# Fitting a minibinder to a phosphotransferase EIIB domain

A lysine on a target loop meets two tyrosines and an aspartate from the starting binder. It belongs to a phosphotransferase system EIIB component type 2/3 domain-containing protein from the Terrabacteria group, and its partner is an 82-residue helical minibinder. All structures and outcomes here are computed, not measured.

Target sequence: MRKIRVLVACGGGIATSTFAAEEIAKIAKSIDVPVDIIKHPLADVQAIGKEFDVCFVTSKYSRDIGCEVVSVGGLITGLDEEGATNKIKDALGRANERVNQQS

Starting binder: SVDAIFARAKTALSNEDDRAMERALKEILEAAKRGLLTRKQQRIALGLTRYYRDGLPEEPSPVATRVFNLLTEINAVIAAQN

This is the structural model for those sequences.
Amino acid sequence: MRKIRVLVACGGGIATSTFAAEEIAKIAKSIDVPVDIIKHPLADVQAIGKEFDVCFVTSKYSRDIGCEVVSVGGLITGLDEEGATNKIKDALGRANERVNQQS
Amino acid sequence: SVDAIFARAKTALSNEDDRAMERALKEILEAAKRGLLTRKQQRIALGLTRYYRDGLPEEPSPVATRVFNLLTEINAVIAAQN
């Protein structure tokens, strides 16, 4: 079993990415999925996306980076906090299955 | 109602459907002009502006440009009323 490598990508300021990373860590702990969370600017993610099991974006983003990309816009905008939480849980679960439960 | 408009914006965001978001934002703009947005709804509009602004590529699509322009206009209206 290894930790899930999580990329948090933000096109804006550091505070938004830190908030998102903290919430994702709480959610990962709540479902007992061990994670390593790394934050990067959105501009960098295409170069490094293959190194991660899942990427959460805090802004509008639709490019392929070599791993699953999931928006947390509902969380950071307040428009759909519950929906974003469920998306995060589902994405972490899928990543954990890909890495630790399927062979 | 304004709540129903925001529910459509919520669905558009979840589905990553920029055309549906554009339609919802046109209605949000009209509601904003009439002073009908709650404080929470005003904060959501600001958050959406950051979400779309921070994700804009150097050459955004026509629909992405329209969405961002609508959000800019909505926040200008809100700012003028506060």

Each design mutates the current lead, the best binder so far, and is compared with it. Residues belong to the binder unless marked as the target's.

## Design 1: Y51N/D54L/P57R

Problem: On helix 3, Tyr51 contacts target Thr58, Ser59, Lys60, Ser71 and Gly73, Asp54 meets target Gly11 and Gly12, and Pro57 has no steady partner. Is predicted binding lower or higher after Y51N/D54L/P57R?

Solution: Far lower. No reliable pose emerges, possibly because asparagine cannot fill the space the tyrosine ring leaves.

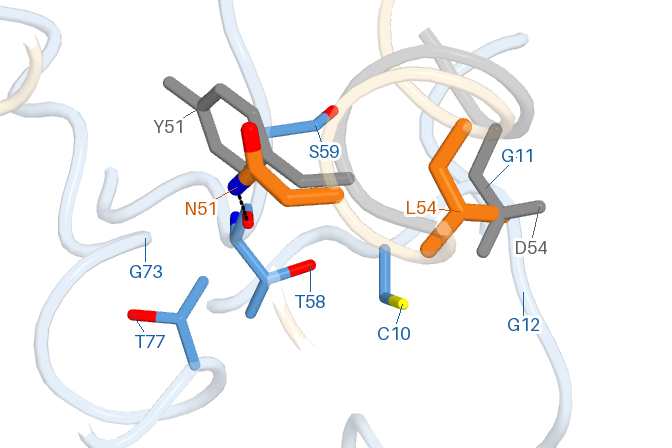
Y51N and D54L near target Gly11, Thr58 and Ser59, with old side chains gray, new ones orange and target residues blue. Each close-up shows one of several predicted models, with close polar atoms joined by dashes; a bond that most other predictions lack is treated as absent in the text.

## Design 2: L13A/D54P

Problem: Leu13 on helix 1 rests against target Leu79, and Asp54 against the target's glycine pair. Claim: L13A/D54P improves predicted binding. Agree or disagree?

Solution: Disagree; it fares far worse and cannot be placed with confidence. Alanine may sacrifice hydrophobic contact, while proline may distort helix 3.

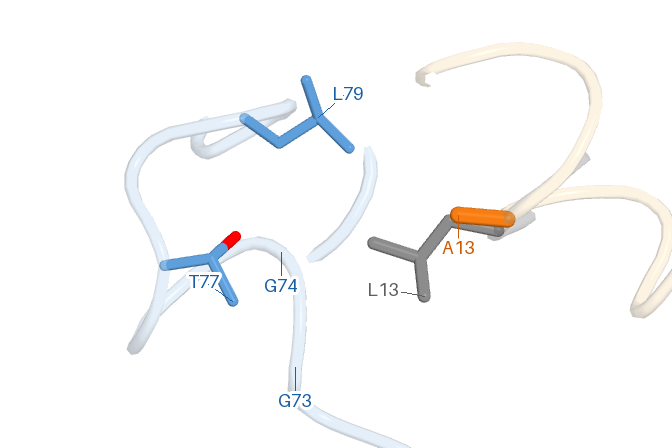
L13A beside target Thr77 and Leu79.

## Design 3: D3P/K40R

Problem: Neither Asp3 on helix 1 nor Lys40 on helix 3 steadily touches the target. Would D3P/K40R make the modelled complex more or less stable?

Solution: About equally stable, so the lead stands. Arg40 hydrogen-bonds to the backbone of target Gly78, perhaps gaining little over a bond to water.

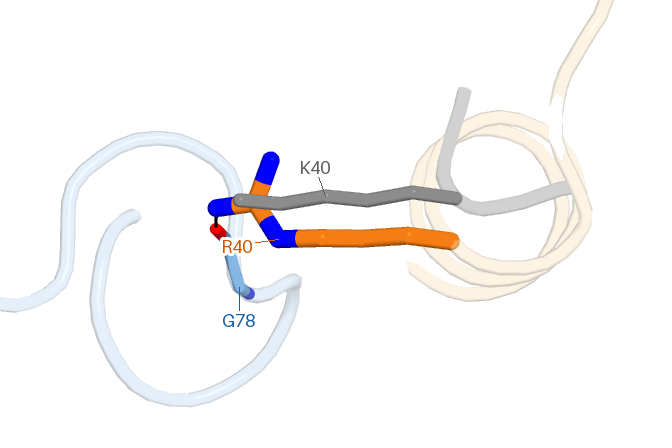
K40R beside target Gly78.

## Design 4: G47A/E59Q

Problem: Gly47 on helix 3 grazes target Thr77, and loop residue Glu59 has no steady contact. Which way does predicted affinity move with G47A/E59Q?

Solution: Upward, and this becomes the current lead. Ala47 sits against target Thr77, while Gln59 remains unengaged. The added methyl plausibly fills a gap and steadies the helix, though neither mutation is tested alone.

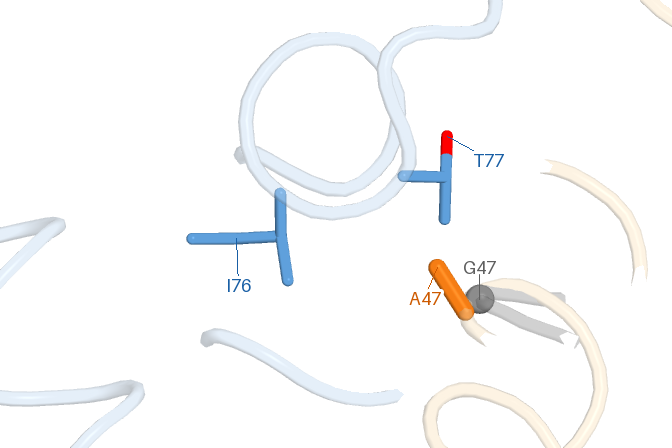
G47A beside target Ile76 and Thr77.

## Design 5: E16D/L36E/K40R

Problem: Loop residue Glu16 brushes target Lys60; Leu36, in another loop, and Lys40 lack steady partners. Is the binder predicted to bind better with E16D/L36E/K40R?

Solution: No, about the same, and the lead stays. Asp16 forms a salt bridge with target Lys60, and Arg40 again bonds to target Gly78. The cost of shedding water may offset both.

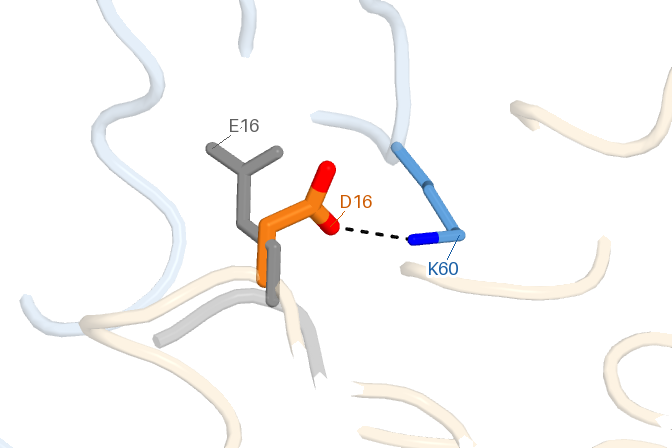
E16D beside target Lys60.

## Design 6: F6W/D54I/E73A

Problem: Phe6 on helix 1 just reaches target Leu79, Asp54 meets the target's glycine pair, and Glu73 on helix 4 is unengaged. Is predicted binding lower or higher after F6W/D54I/E73A?

Solution: Higher, and all three carry forward. Trp6 lies against target Leu79, and Ile54 against target Gly11 and Ser59. Glu58 also gains contacts with target Leu42, Tyr61 and Arg63. The larger ring may bury the leucine better, but the credit cannot be divided.

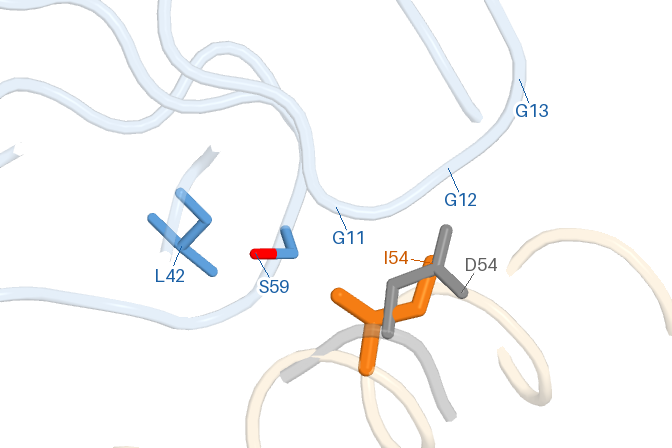
D54I near target Gly11, Gly12 and Ser59.

## Design 7: A47G/R50V

Problem: Ala47 touches target Thr77, while Arg50, a turn along helix 3, has no steady partner. Claim: A47G/R50V beats the current lead in predicted binding. Agree or disagree?

Solution: Disagree; it does far worse. Gly47 and Val50 only skim target Thr77 and Ser59, respectively, and Glu58 loses its contacts. Both new residues favor helices less, which may loosen this segment.

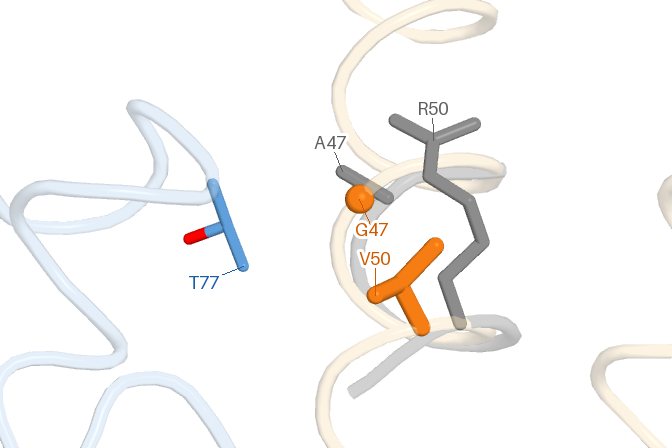
A47G and R50V with target Thr77.

## Design 8: Y52W/E58I

Problem: On helix 3, Tyr52 leans on target Lys60, and Glu58 contacts target Leu42, Tyr61 and Arg63. Would Y52W/E58I make the modelled complex more or less stable?

Solution: Far less stable. Trp52 still meets target Lys60, but Ile58 disengages and Gln59 loses contacts it has in the lead with target Ser62 and Arg63. This edge of the interface seems to lift away.

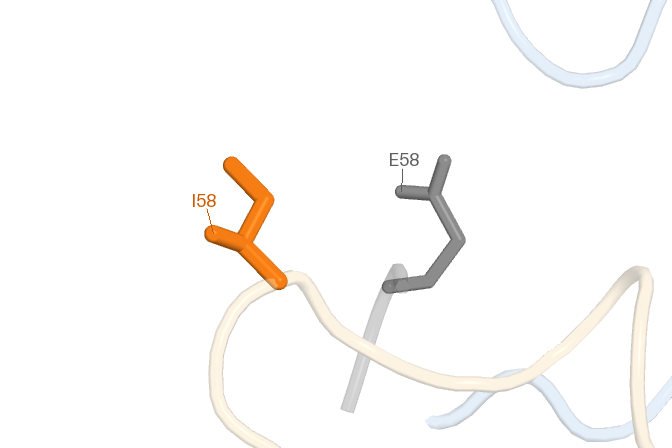
E58I, with the old binder laid onto the new pose.

## Design 9: R19D/A76E

Problem: Arg19 on helix 2 and Ala76 on helix 4 make no steady target contact. Which way does predicted affinity move with R19D/A76E?

Solution: Downward. Neither new residue engages the target, yet Glu58 loses its hold. The contacts do not explain this indirect effect.

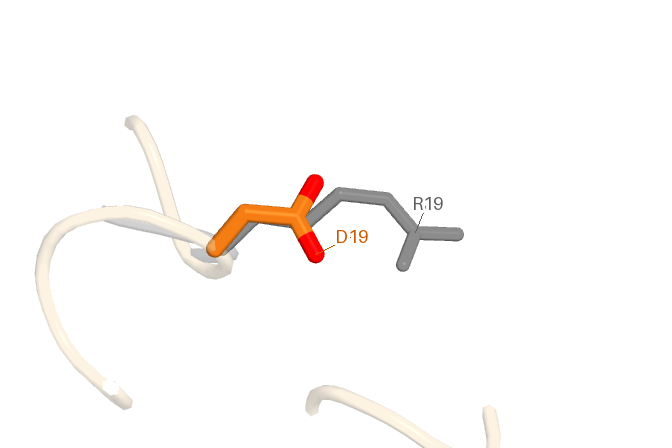
R19D, with no target residue close enough to draw.

## Design 10: Y51D/Q59N

Problem: Besides its packing, Tyr51 hydrogen-bonds to target Ser71 and, backbone to backbone, to target Lys60. Gln59 lies along target Tyr61, Ser62 and Arg63. Does predicted binding improve with Y51D/Q59N?

Solution: No, it is far worse, with no dependable pose. Aspartate probably puts a charge where a ring fits, and the shorter asparagine may not reach its partners.

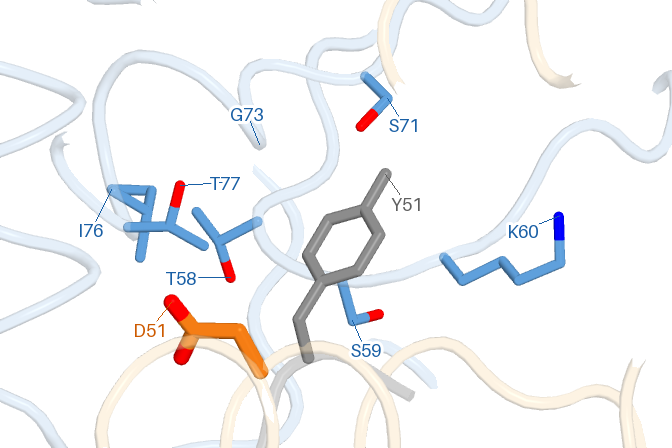
Y51D laid onto the earlier pose, near target Thr58, Lys60 and Ser71.

## Design 11: Y51M/Y52F

Problem: Both tyrosines touch target Lys60, and Tyr51 bonds to target Ser71. Is predicted binding lower or higher after Y51M/Y52F?

Solution: Much lower. Met51 reaches target Ser59, Gly73 and Thr77 but lacks the tyrosine's hydrogen bonds. Phe52 stays against the lysine, and Glu58 disengages. Hydrophobic bulk alone appears insufficient here.

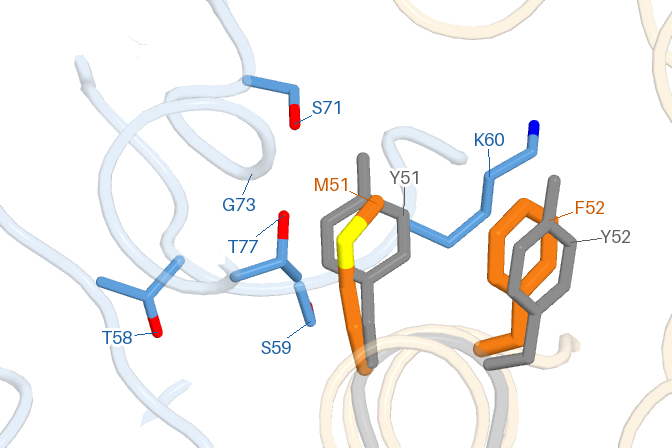
Y51M and Y52F near target Ser59, Lys60 and Ser71.

## Design 12: L13F/I54D/Q59E

Problem: Leu13 touches target Leu79, Ile54 target Gly11 and Ser59, and Gln59 the target loop around Ser62. Claim: L13F/I54D/Q59E is the better predicted binder. Agree or disagree?

Solution: Disagree; it is about equal, and the lead holds. Phe13 adds contact with target Gly73, and Asp54 hydrogen-bonds to the backbone of target Gly12, but Glu58 and Glu59 let go. Gains and losses may cancel.

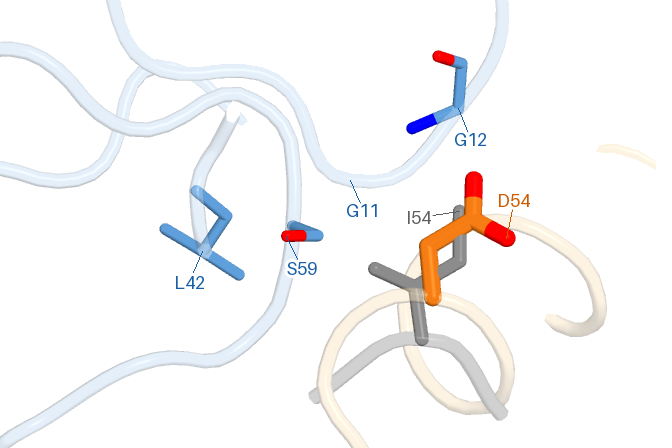
I54D near target Gly11, Gly12 and Ser59.

## Design 13: A47G/Y52W/Q59E

Problem: Ala47 meets target Thr77, Tyr52 target Lys60, and Gln59 the target's Ser62 loop. Would A47G/Y52W/Q59E make the modelled complex more or less stable?

Solution: Much less stable. Trp52 keeps the lysine contact, but Gly47 hardly reaches the threonine, and positions 58 and 59 disengage. Undoing Design 4 likely contributes, and tryptophan may be too bulky.

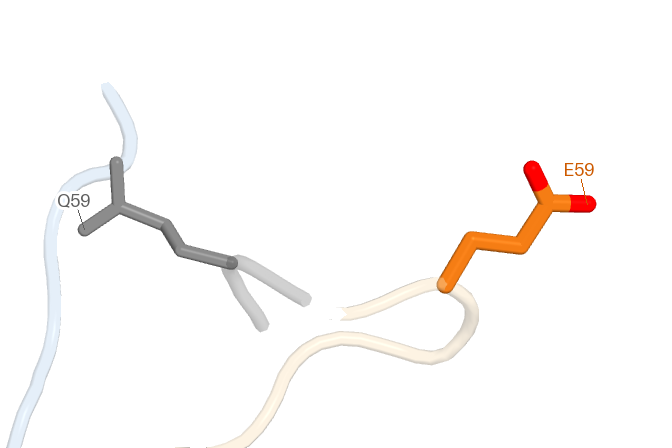
Q59E, with the old binder overlaid on the new pose.

## Design 14: D18L/I54V/A64L

Problem: Asp18 on helix 2 forms a salt bridge with target Lys60, which Ala64 on helix 4 grazes. Ile54 touches target Gly11 and Ser59. Which way does predicted affinity move with D18L/I54V/A64L?

Solution: Sharply downward. Val54 keeps the same partners, Glu58 loses its own, and both leucines press on the lysine. Enclosing that positive charge while removing its counter-charge is probably costly.

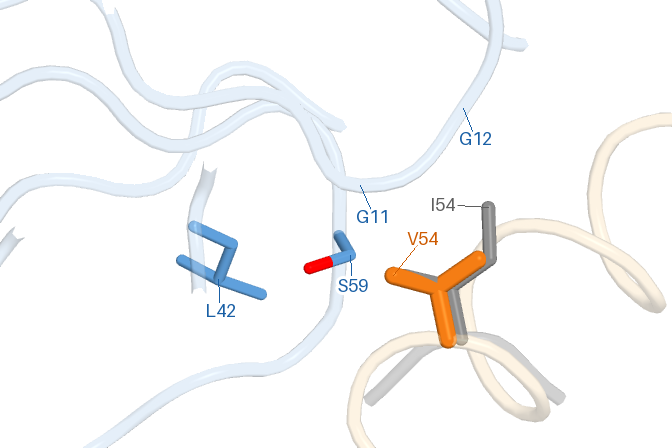
I54V near target Gly11 and Ser59.

## Design 15: I54D/S61D

Problem: Ile54 rests on target Gly11 and Ser59, while loop residue Ser61 has no steady partner. Is the binder predicted to bind better with I54D/S61D?

Solution: Yes, and it becomes the current lead. Asp54 bonds to the backbone of target Gly12, Glu58 adds target Ala43, and Asp61 stays unengaged. Backbone amides in glycine-rich loops often suit a carboxylate. Unlike in Design 12, the contacts at 58 and 59 survive, which may explain the difference.

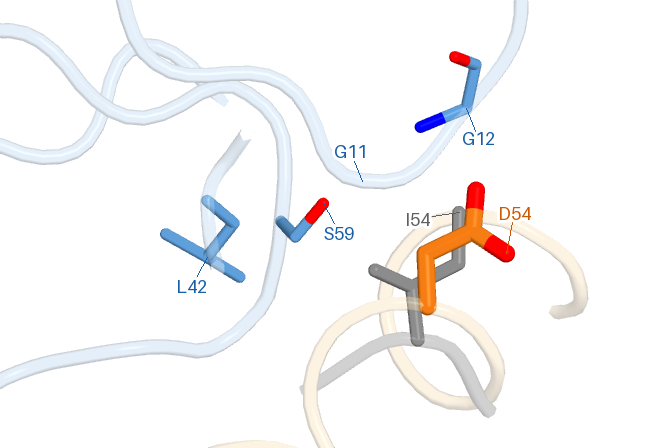
I54D near target Gly11, Gly12 and Leu42.

## Design 16: S14R/Y52T

Problem: Ser14 on helix 1 bonds through its backbone to target Lys87, and Tyr52 lies against target Lys60. Is predicted binding lower or higher after S14R/Y52T?

Solution: Lower. Arg14 adds a salt bridge with target Asp80, but Thr52 scarcely reaches target Lys60 and Glu58 loses its packing. The missing ring may outweigh the new charge pair.

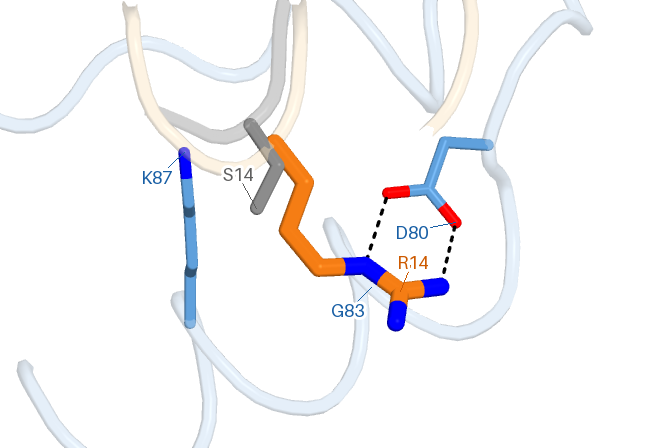
S14R near target Asp80 and Lys87.

## Design 17: D54L/G55Q

Problem: Asp54 bonds to target Gly12, and neighboring Gly55 lightly contacts target Leu42, Ser59 and Lys60. Claim: D54L/G55Q strengthens predicted binding. Agree or disagree?

Solution: Disagree; it fares worse. Leu54 finds no steady partner, and Gln55 meets target Gly11. Glu58 trades its packing for a salt bridge with target Arg63. The lost hydrogen bond or crowding at 55 could be responsible.

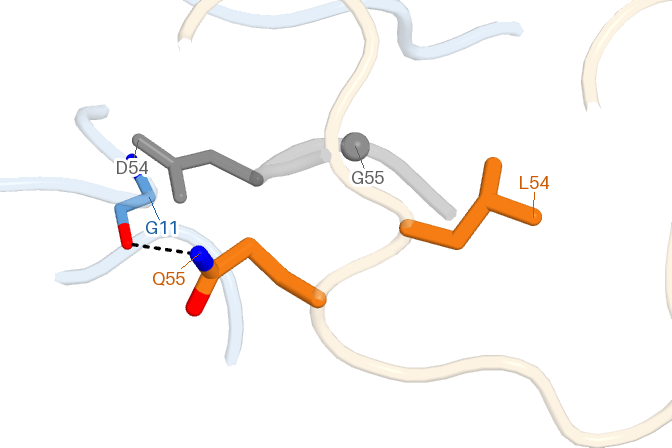
D54L and G55Q near target Gly11, with the old binder laid onto the new pose.

## Design 18: K10H/Y51W

Problem: Lys10 on helix 1 lies against target Leu79 and Asp80, and Tyr51 bonds to target Lys60 and Ser71. Would K10H/Y51W make the modelled complex more or less stable?

Solution: Far less stable. His10 hydrogen-bonds to target Asp80, and Trp51 spreads onto target Val57, Val72, Ile76 and Thr77. However, the bond to target Ser71 disappears, as does Asp54's to target Gly12. The larger ring may shift helix 3 out of position.

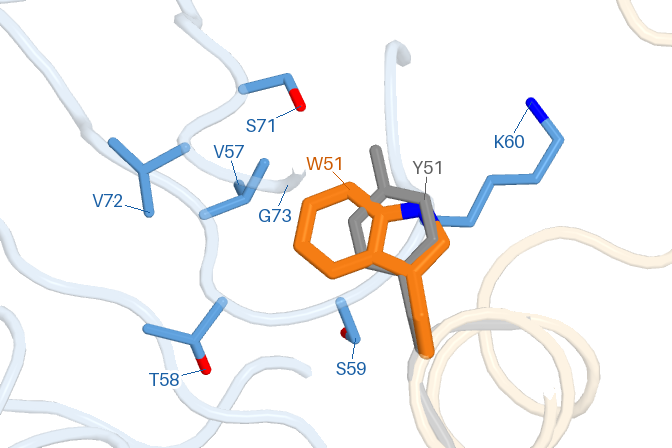
Y51W among target Val57, Lys60, Ser71 and Val72.

## The final design

Design 15 is the best overall and is predicted to bind far better than the start. It carries F6W/G47A/E59Q/S61D/E73A, with position 54 back at aspartate.

Final sequence: SVDAIWARAKTALSNEDDRAMERALKEILEAAKRGLLTRKQQRIALALTRYYRDGLPEQPDPVATRVFNLLTAINAVIAAQN

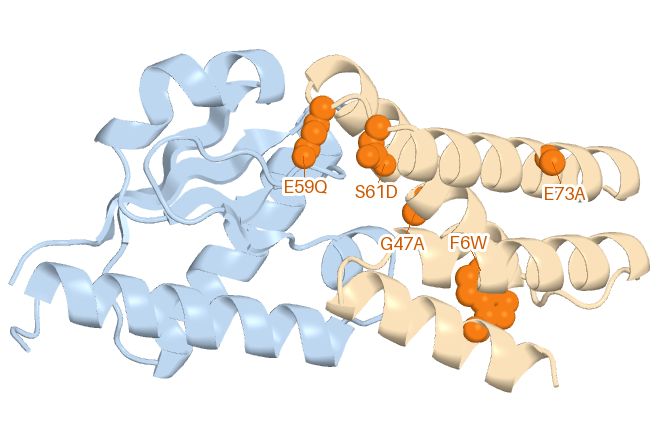
The final complex, with the target pale blue, the binder pale orange and side chains that differ from the start as orange spheres.

## What this target wants

Because mutations come in groups, each preference is an inference. The predictions favor tyrosine at 51, combining ring packing with a hydrogen bond to target Ser71; every design replacing it fares far worse. Target Lys60 appears best served by the charge of Asp18 and the ring of Tyr52.

Around target Thr77 and Leu79, the models favor hydrophobic cover from Trp6, Leu13, Ile44, Ala47 and Leu48. Polar residues complete the interface, with Asp54 at the target's glycine pair (where isoleucine is tolerated) and Glu58 and Gln59 along target Tyr61 to Arg63.

The predictions discourage glycine at 47, proline at 54, tryptophan at 51 or 52, and crowding target Lys60 with leucines in place of its salt bridge. Extra polar contacts from positions 14, 16 and 40 bring no net predicted gain in the combinations tried.